The target is a DUF721 domain-containing protein from the Patescibacteria group: MSLEPIRRFLPRAIQTAGIAEQVTAARVLFEAKQSLVRLWGEEKAAYVEMVSFAEGTLKIASRAGAALQELKMQTVRFQNDVNRVLGGKVVKKILLVNK

The starting design is a minibinder of 94 residues: SEKEELRELLRELREEYEKKVEELEKKQGKKFTPPEKAWFYYQAYLEDVEELFEKYENAKKNPEKYAQAGALLLKAVLDPEKGKKEIEKFIEEQ

Computed backbone of the complex, before any changes:
């Protein structure tokens, strides 16, 4: 019988449930939004949506072309901040999409 | 029975997660997407619900089993139909 906290077993349980990639994606989307809020402030960051993350690609969408253009100009700065928080080069590519 | 205890624990855990997410949505004035909700559930699971598990003797005795049950709750947030089926199967196998 284990006397250790239930949290110790959670990473394996998530892998066994087959959702490790989805939990990682959820974390990336959340941290990417927080990173953009740090860069732009909450009001401007609200113009874009963090859509999905898979295979190193973070997909970001907006109806505001100006917001996408500004993010394109700041992609390296944004990507570096997200990866700093994630602790490694997790986001490898950013894909910007008009909605 | 252990099945009933597991069902009750999962119900309480889901209710705590939903309450926390609703409070955050209200505070920020927006609805979270399923991935964002799953991330908040994951954080709450790590920080806020360990005391809930202390209430159940089988959770203290078999923490890995109950960690698996909790992971299936996260799966149900991300994929409701598949996650629900797997939770039911997991409980019946106990």
């Amino acid at each position: 019988m284990s006397l250790e906290p239930i949290r110790r077993f959670l990473p394996r349980a998530i892998q066994t449930a087959g959702i490790a990639e989805q939990v990682t994606a959820a974390r990336v989307l959340f941290e990417a939004k927080q990173s953009l809020v740090r860069l732009w402030g909450e009001e401007k960051a609200a113009y874009v949506e963090m859509v999905s993350f898979a295979e190193g690609t973070l997909k970001i969408a907006s109806r505001a072309g100006a917001a996408l253009q500004e993010l394109k100009m700041q992609t390296v700065r944004f990507q570096n901040d997200v990866n700093r928080v994630l602790g490694g080069k997790v986001v490898k590519k950013i894909l910007l999409v008009n909605k | 029975s252990e099945k009933e205890e597991l069902r009750e624990l999962l119900r309480e855990l889901r209710e705590e997660y939903e309450k926390k997410v609703e409070e955050l949505e209200k505070k920020q004035g927006k609805k979270f997407t399923p991935p964002e909700k799953a991330w908040f559930y994951y954080q709450a699971y790590l920080e806020d619900v360990e005391e809930l598990f202390e209430k159940y003797e089988n959770a203290k005795k078999n923490p890995e089993k109950y960690a698996q049950a909790g992971a299936l709750l996260l799966k149900a947030v991300l994929d409701p139909e598949k996650g629900k089926k797997e939770i039911e199967k997991f409980i019946e196998e106990q």

The site is a mostly helical stretch of the target, where hydrophobic residues such as I6, F9, L10, I14, I19 and F30 lie among the charged R7, R12 and R27. The binder meets it with its second and fourth helices. All structures and binding changes described here are computed, not measured. Each candidate is made from the best design so far, called the parent.

The first candidate combines Y42W, F53V and K75V. In the parent, Y42 rests against target L10 and I14, F53 touches target I6, and K75 lies on target I19 while hydrogen bonding to the backbone of A17. Together the edits are predicted to render the binder far less potent. No reliable pose emerges, so crowding by tryptophan, reduced cover of I6 and loss of the hydrogen bond all remain possible causes.

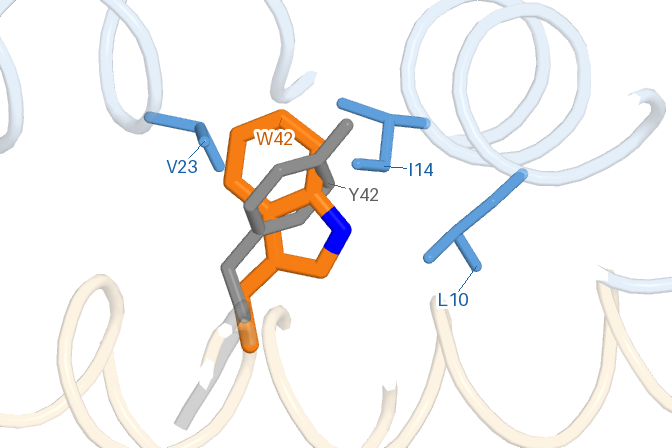
Y42W is shown near target L10, I14 and V23, with the old side chain gray, the new one orange and target residues blue. In every panel, a dashed line is a polar contact in that particular model; the text goes by what most predictions agree on, which may be fewer bonds.

Next come P35T, P63I and A67F. Binder P35 touches target A26, while P63 and A67 both sit against target I6 and F9. Relative to the parent, these edits make a poorer predicted binder. Its placement on the target is uncertain. Phenylalanine may be too large for the alanine's space, though replacing two prolines could also alter the backbone.

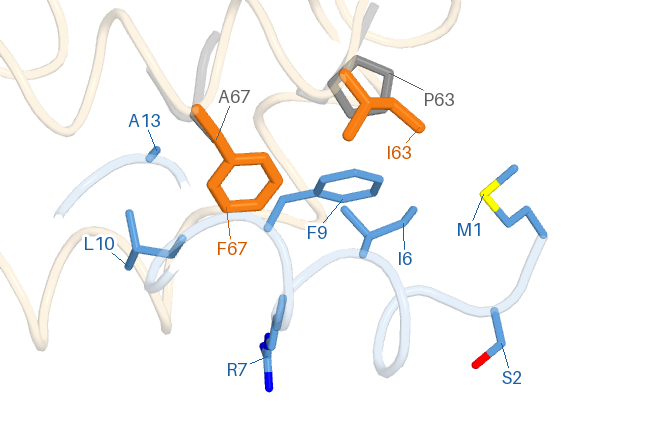
A67F and P63I are shown with nearby target residues, including I6, F9 and L10.

Y42D alone changes the tyrosine that covers target L10 and I14. The candidate is predicted to underperform the parent. It has no dependable pose, but a short, charged side chain is probably a poor partner for these hydrophobic residues, since burying a carboxylate strips away its water.

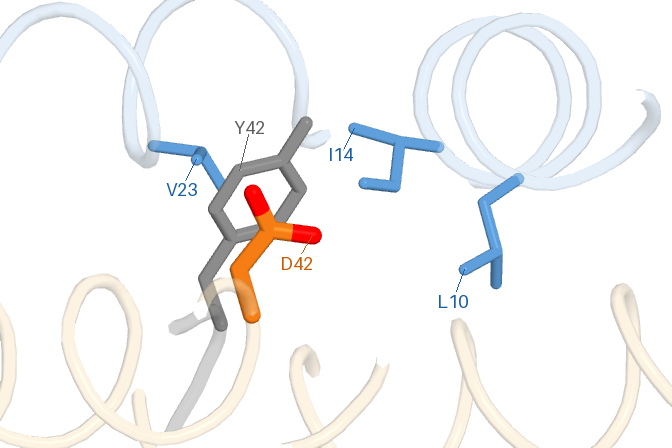
Y42D is shown beside target L10, I14 and V23.

K61I and E86K alter the binder's third and fifth helices, at positions without steady target contact. The pair is expected to leave the binder far less potent than the parent. The complex cannot be modelled with confidence, and the contacts do not explain the loss.

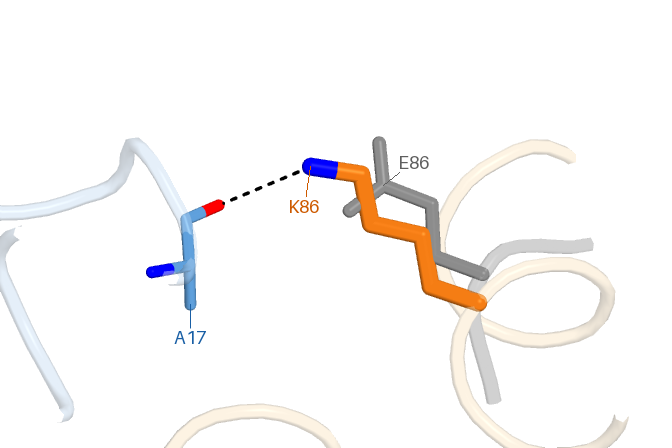
E86K is shown with target A17.

E50L replaces a second-helix glutamate that touches target P5 and forms a salt bridge with R7. The predicted result is a binder equivalent to the parent, which is retained. L50 now lies against target R7, binder F53 and E54 reach target L3, and binder P63 reaches target P5. The new packing may offset the lost salt bridge, or the bridge may contribute little.

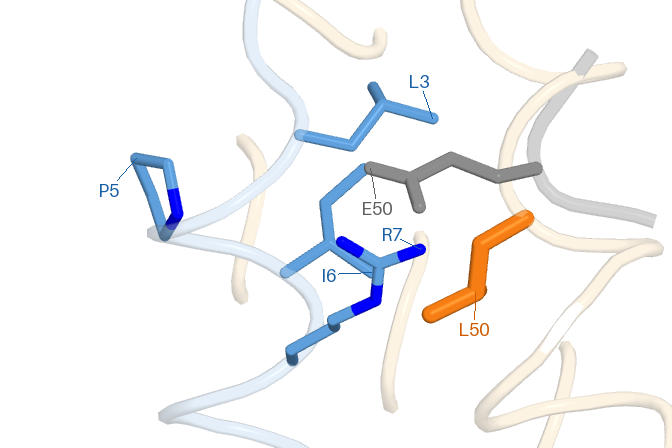
E50L is shown among target L3, P5, I6 and R7.

The following candidate pairs Y45F with K60V. Binder Y45 leans on target L10, and K60 only grazes target S2. In the prediction it performs like the parent, and neither edit is kept. F45 still meets L10, while V60 has no steady contact, suggesting that the tyrosine hydroxyl and the lysine's light touch are dispensable.

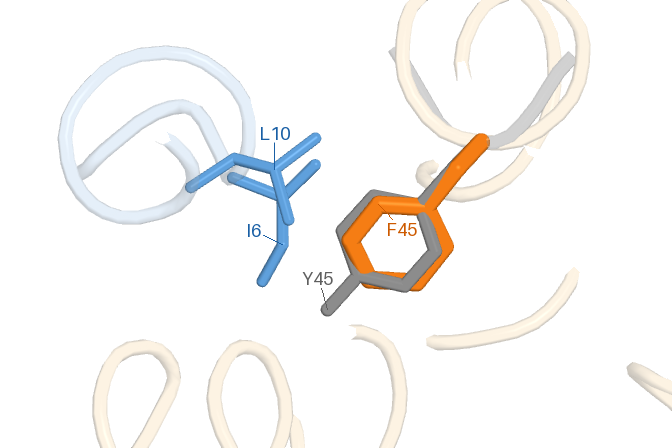
Y45F is shown near target I6 and L10.

P63E changes the fourth-helix proline that sits against target I6 and F9. The modelling suggests that this renders the binder less potent than the parent. E63 keeps F9 but loses I6. A compact, nonpolar ring probably suits this hydrophobic patch better than a flexible, charged chain.

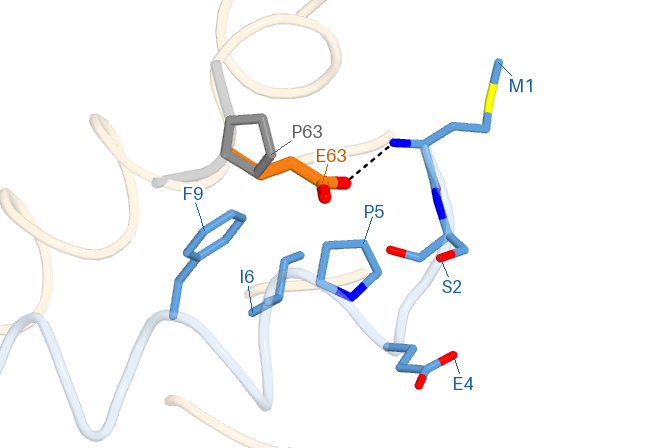
P63E is shown with surrounding target residues, including P5, I6 and F9.

A67E and A71L enlarge two alanines one helical turn apart, the first facing target I6 and F9 and the second target A13 and I14. They make a far poorer predicted binder than the parent. No trustworthy pose is found. Alanines let helices approach closely, so added bulk or buried charge may hold them apart, although the two effects cannot be separated here.

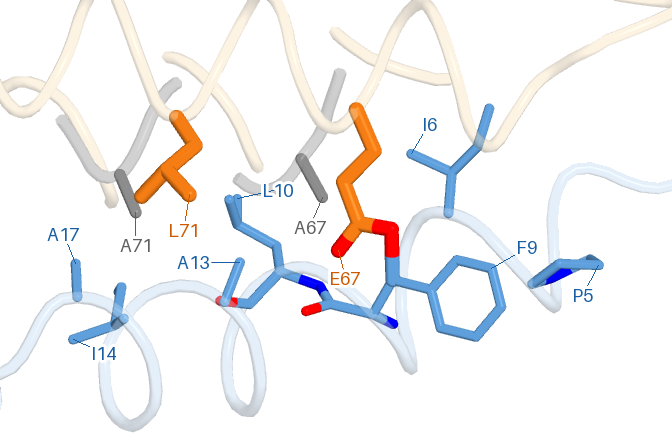
A71L and A67E are shown along target residues including I6, F9, A13 and I14.

Y66V shortens a fourth-helix residue that just brushes target I6. The candidate is computed to perform like the parent and is set aside. V66 settles against I6, but binder P63 trades I6 for target P5, and binder E50 picks up target L3. The packing seems to be redistributed with no net benefit.

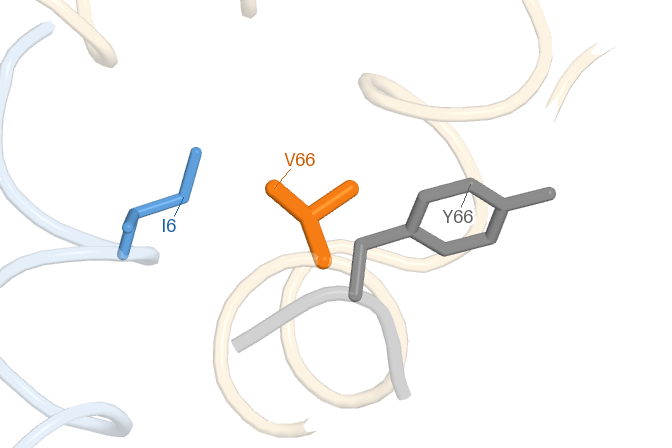
Y66V is shown next to target I6.

Y42L returns to the tyrosine over target L10 and I14. The edit is expected to leave the binder about as potent as the parent, so tyrosine stays. L42 makes only light contact with target L10 and V23, and binder W39 loses target A26. Since leucine is tolerated where aspartate is not, hydrophobic character appears to matter more than the ring itself.

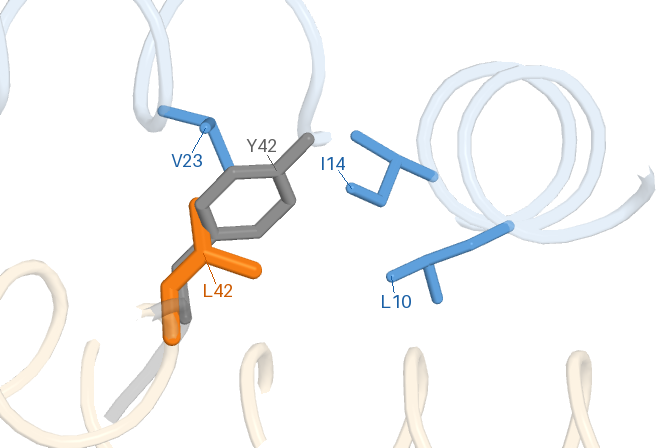
Y42L is shown with target L10, I14 and V23.

A71P replaces the alanine nestled against target A13 and I14. Compared with the parent, it makes a far poorer binder in the prediction. The bound arrangement is unresolved. Proline lacks the backbone amide hydrogen that a helix uses for hydrogen bonding, so it probably distorts the fourth helix just where it meets the target.

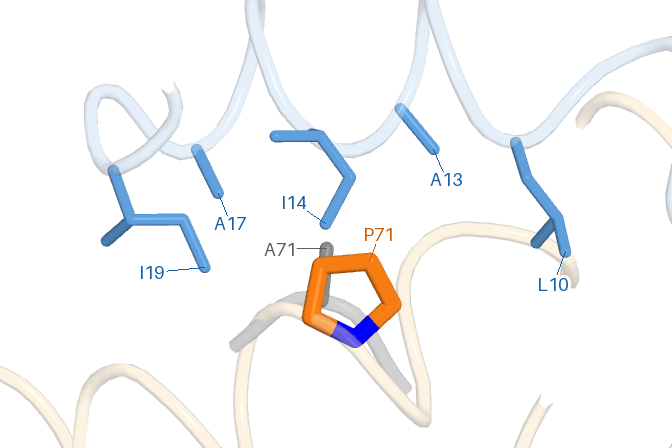
A71P is shown near target L10, A13, I14, A17 and I19.

G70L adds a side chain at the neighbouring position, where glycine has no steady target contact. This candidate is predicted to outperform the parent and takes its place. L70 lightly touches target I6 and L10, while binder F40 loses target F30 and binder L46 loses L10. These contacts alone hardly explain the gain. Leucine favors a helix more than glycine does, so it may steady the fourth helix as well as extend its hydrophobic face.

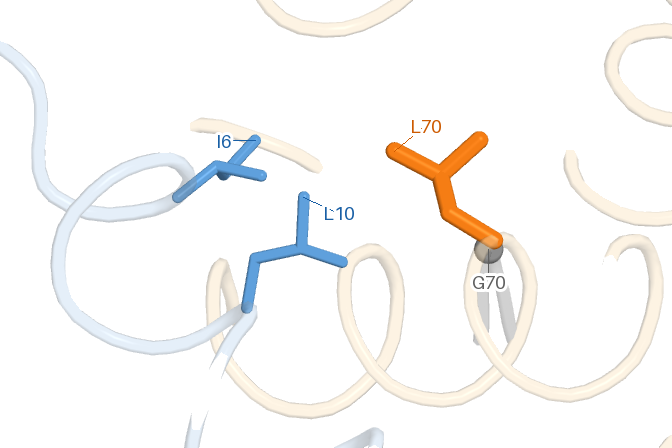
G70L is shown beside target I6 and L10.

F40A removes a second-helix ring that has no steady target contact in the new parent. The edit is predicted to render the binder less potent, and F40 is retained. A40 makes no steady contact either, so the interface offers no explanation. The ring may support the binder's own fold.

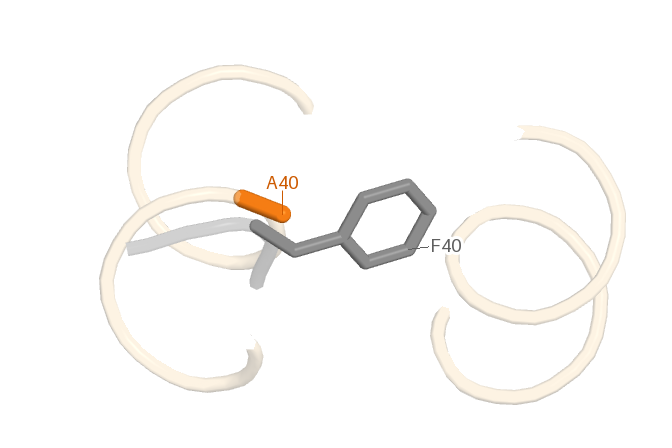
F40A is shown with no target residue close enough to draw.

E64Q removes the charge from a residue lying against target F9. Relative to the parent, it gives an equivalent predicted binder and is not adopted. Q64 keeps the same contact, which suggests that F9 relies on the shape the two side chains share more than on charge.

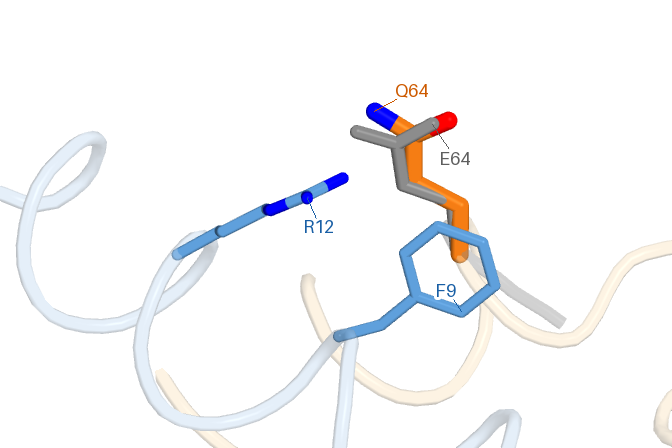
E64Q is shown near target F9 and R12.

E8K, E57P and K85E fall in the binder's first, third and fifth helices, and none of the old residues steadily touches the target. The candidate outperforms the parent in predicted binding, so all three edits join G70L. The new residues also lack steady target contacts. An effect on the fold or on charge distribution is possible, but no single edit can be credited.

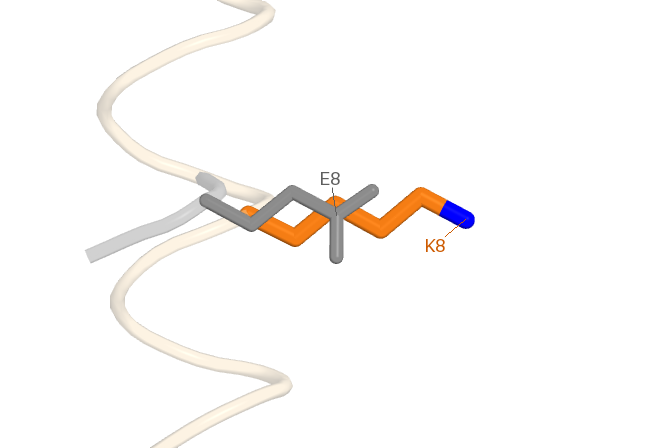
E8K is shown with no target residue within drawing range.

E16K and A38L change the binder's first and second helices, again where neither old residue has a steady target contact. The pair is predicted to render the binder more potent than the parent, and both edits are kept. L38 now rests on target Q22, V23 and A26, while K16 has no steady contact. Binder P35 gains target L29, Y42 gains V23 and L46 regains L10, whereas binder W39 loses target V23 and Y45 loses L10. Leucine plausibly fills unused space along the target helix, though its effect is not isolated from that of E16K.

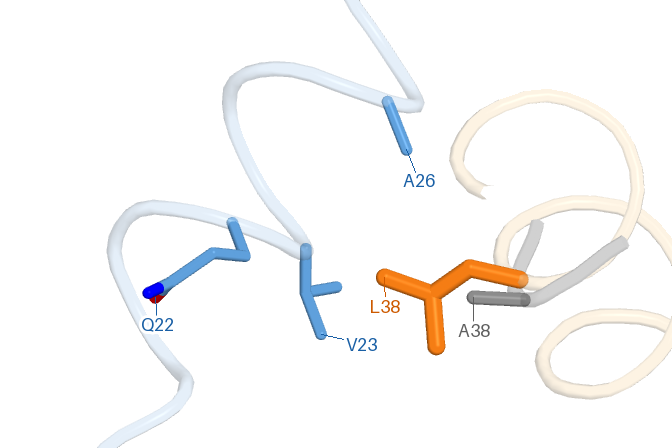
A38L is shown against target Q22, V23 and A26.

The best design carries E8K, E16K, A38L, E57P, G70L and K85E, has a confidently modelled interface, and is predicted to bind far better than the start: SEKEELRKLLRELREKYEKKVEELEKKQGKKFTPPEKLWFYYQAYLEDVEELFEKYPNAKKNPEKYAQALALLLKAVLDPEKGKEEIEKFIEEQ

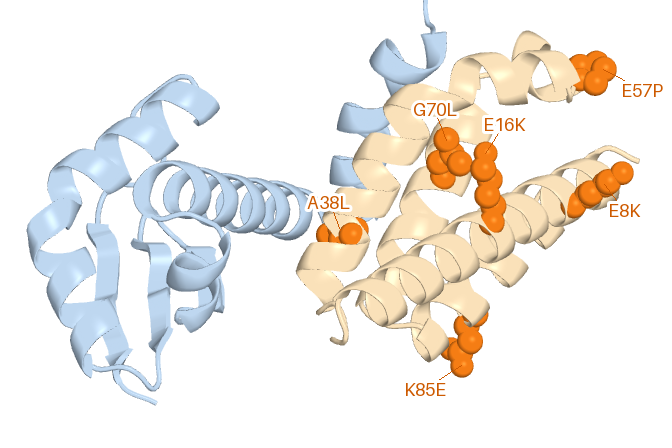
The whole final complex is shown with the target pale blue, the binder pale orange and the side chains that differ from the start as orange spheres.

Against this target, the predictions favor a broad hydrophobic face built from two helices. On the binder's second helix, P35, L38 and W39 cover the target from Q22 to F30, Y42 and L46 share target L10, and V49 and F53 meet target I6. On the fourth, P63, E64 and A67 gather around target F9, L70 meets I6, and A71 and L74 meet I14. Binder K75 and L78 cover target I19, with K75 also hydrogen bonding to the backbone of A17.

The favored side chains are leucine at 70, tyrosine or leucine at 42, proline at 63, and probably leucine at 38 and alanine at 67 and 71. F40 is worth keeping even without a steady target contact, whereas the charges at 50 and 64 appear optional. The predictions argue against acidic residues at 42 and 63, proline at 71 and, less certainly, bulk or charge where the two alanines approach the target. Edits away from the interface shift predicted binding in both directions, so they should not be assumed neutral.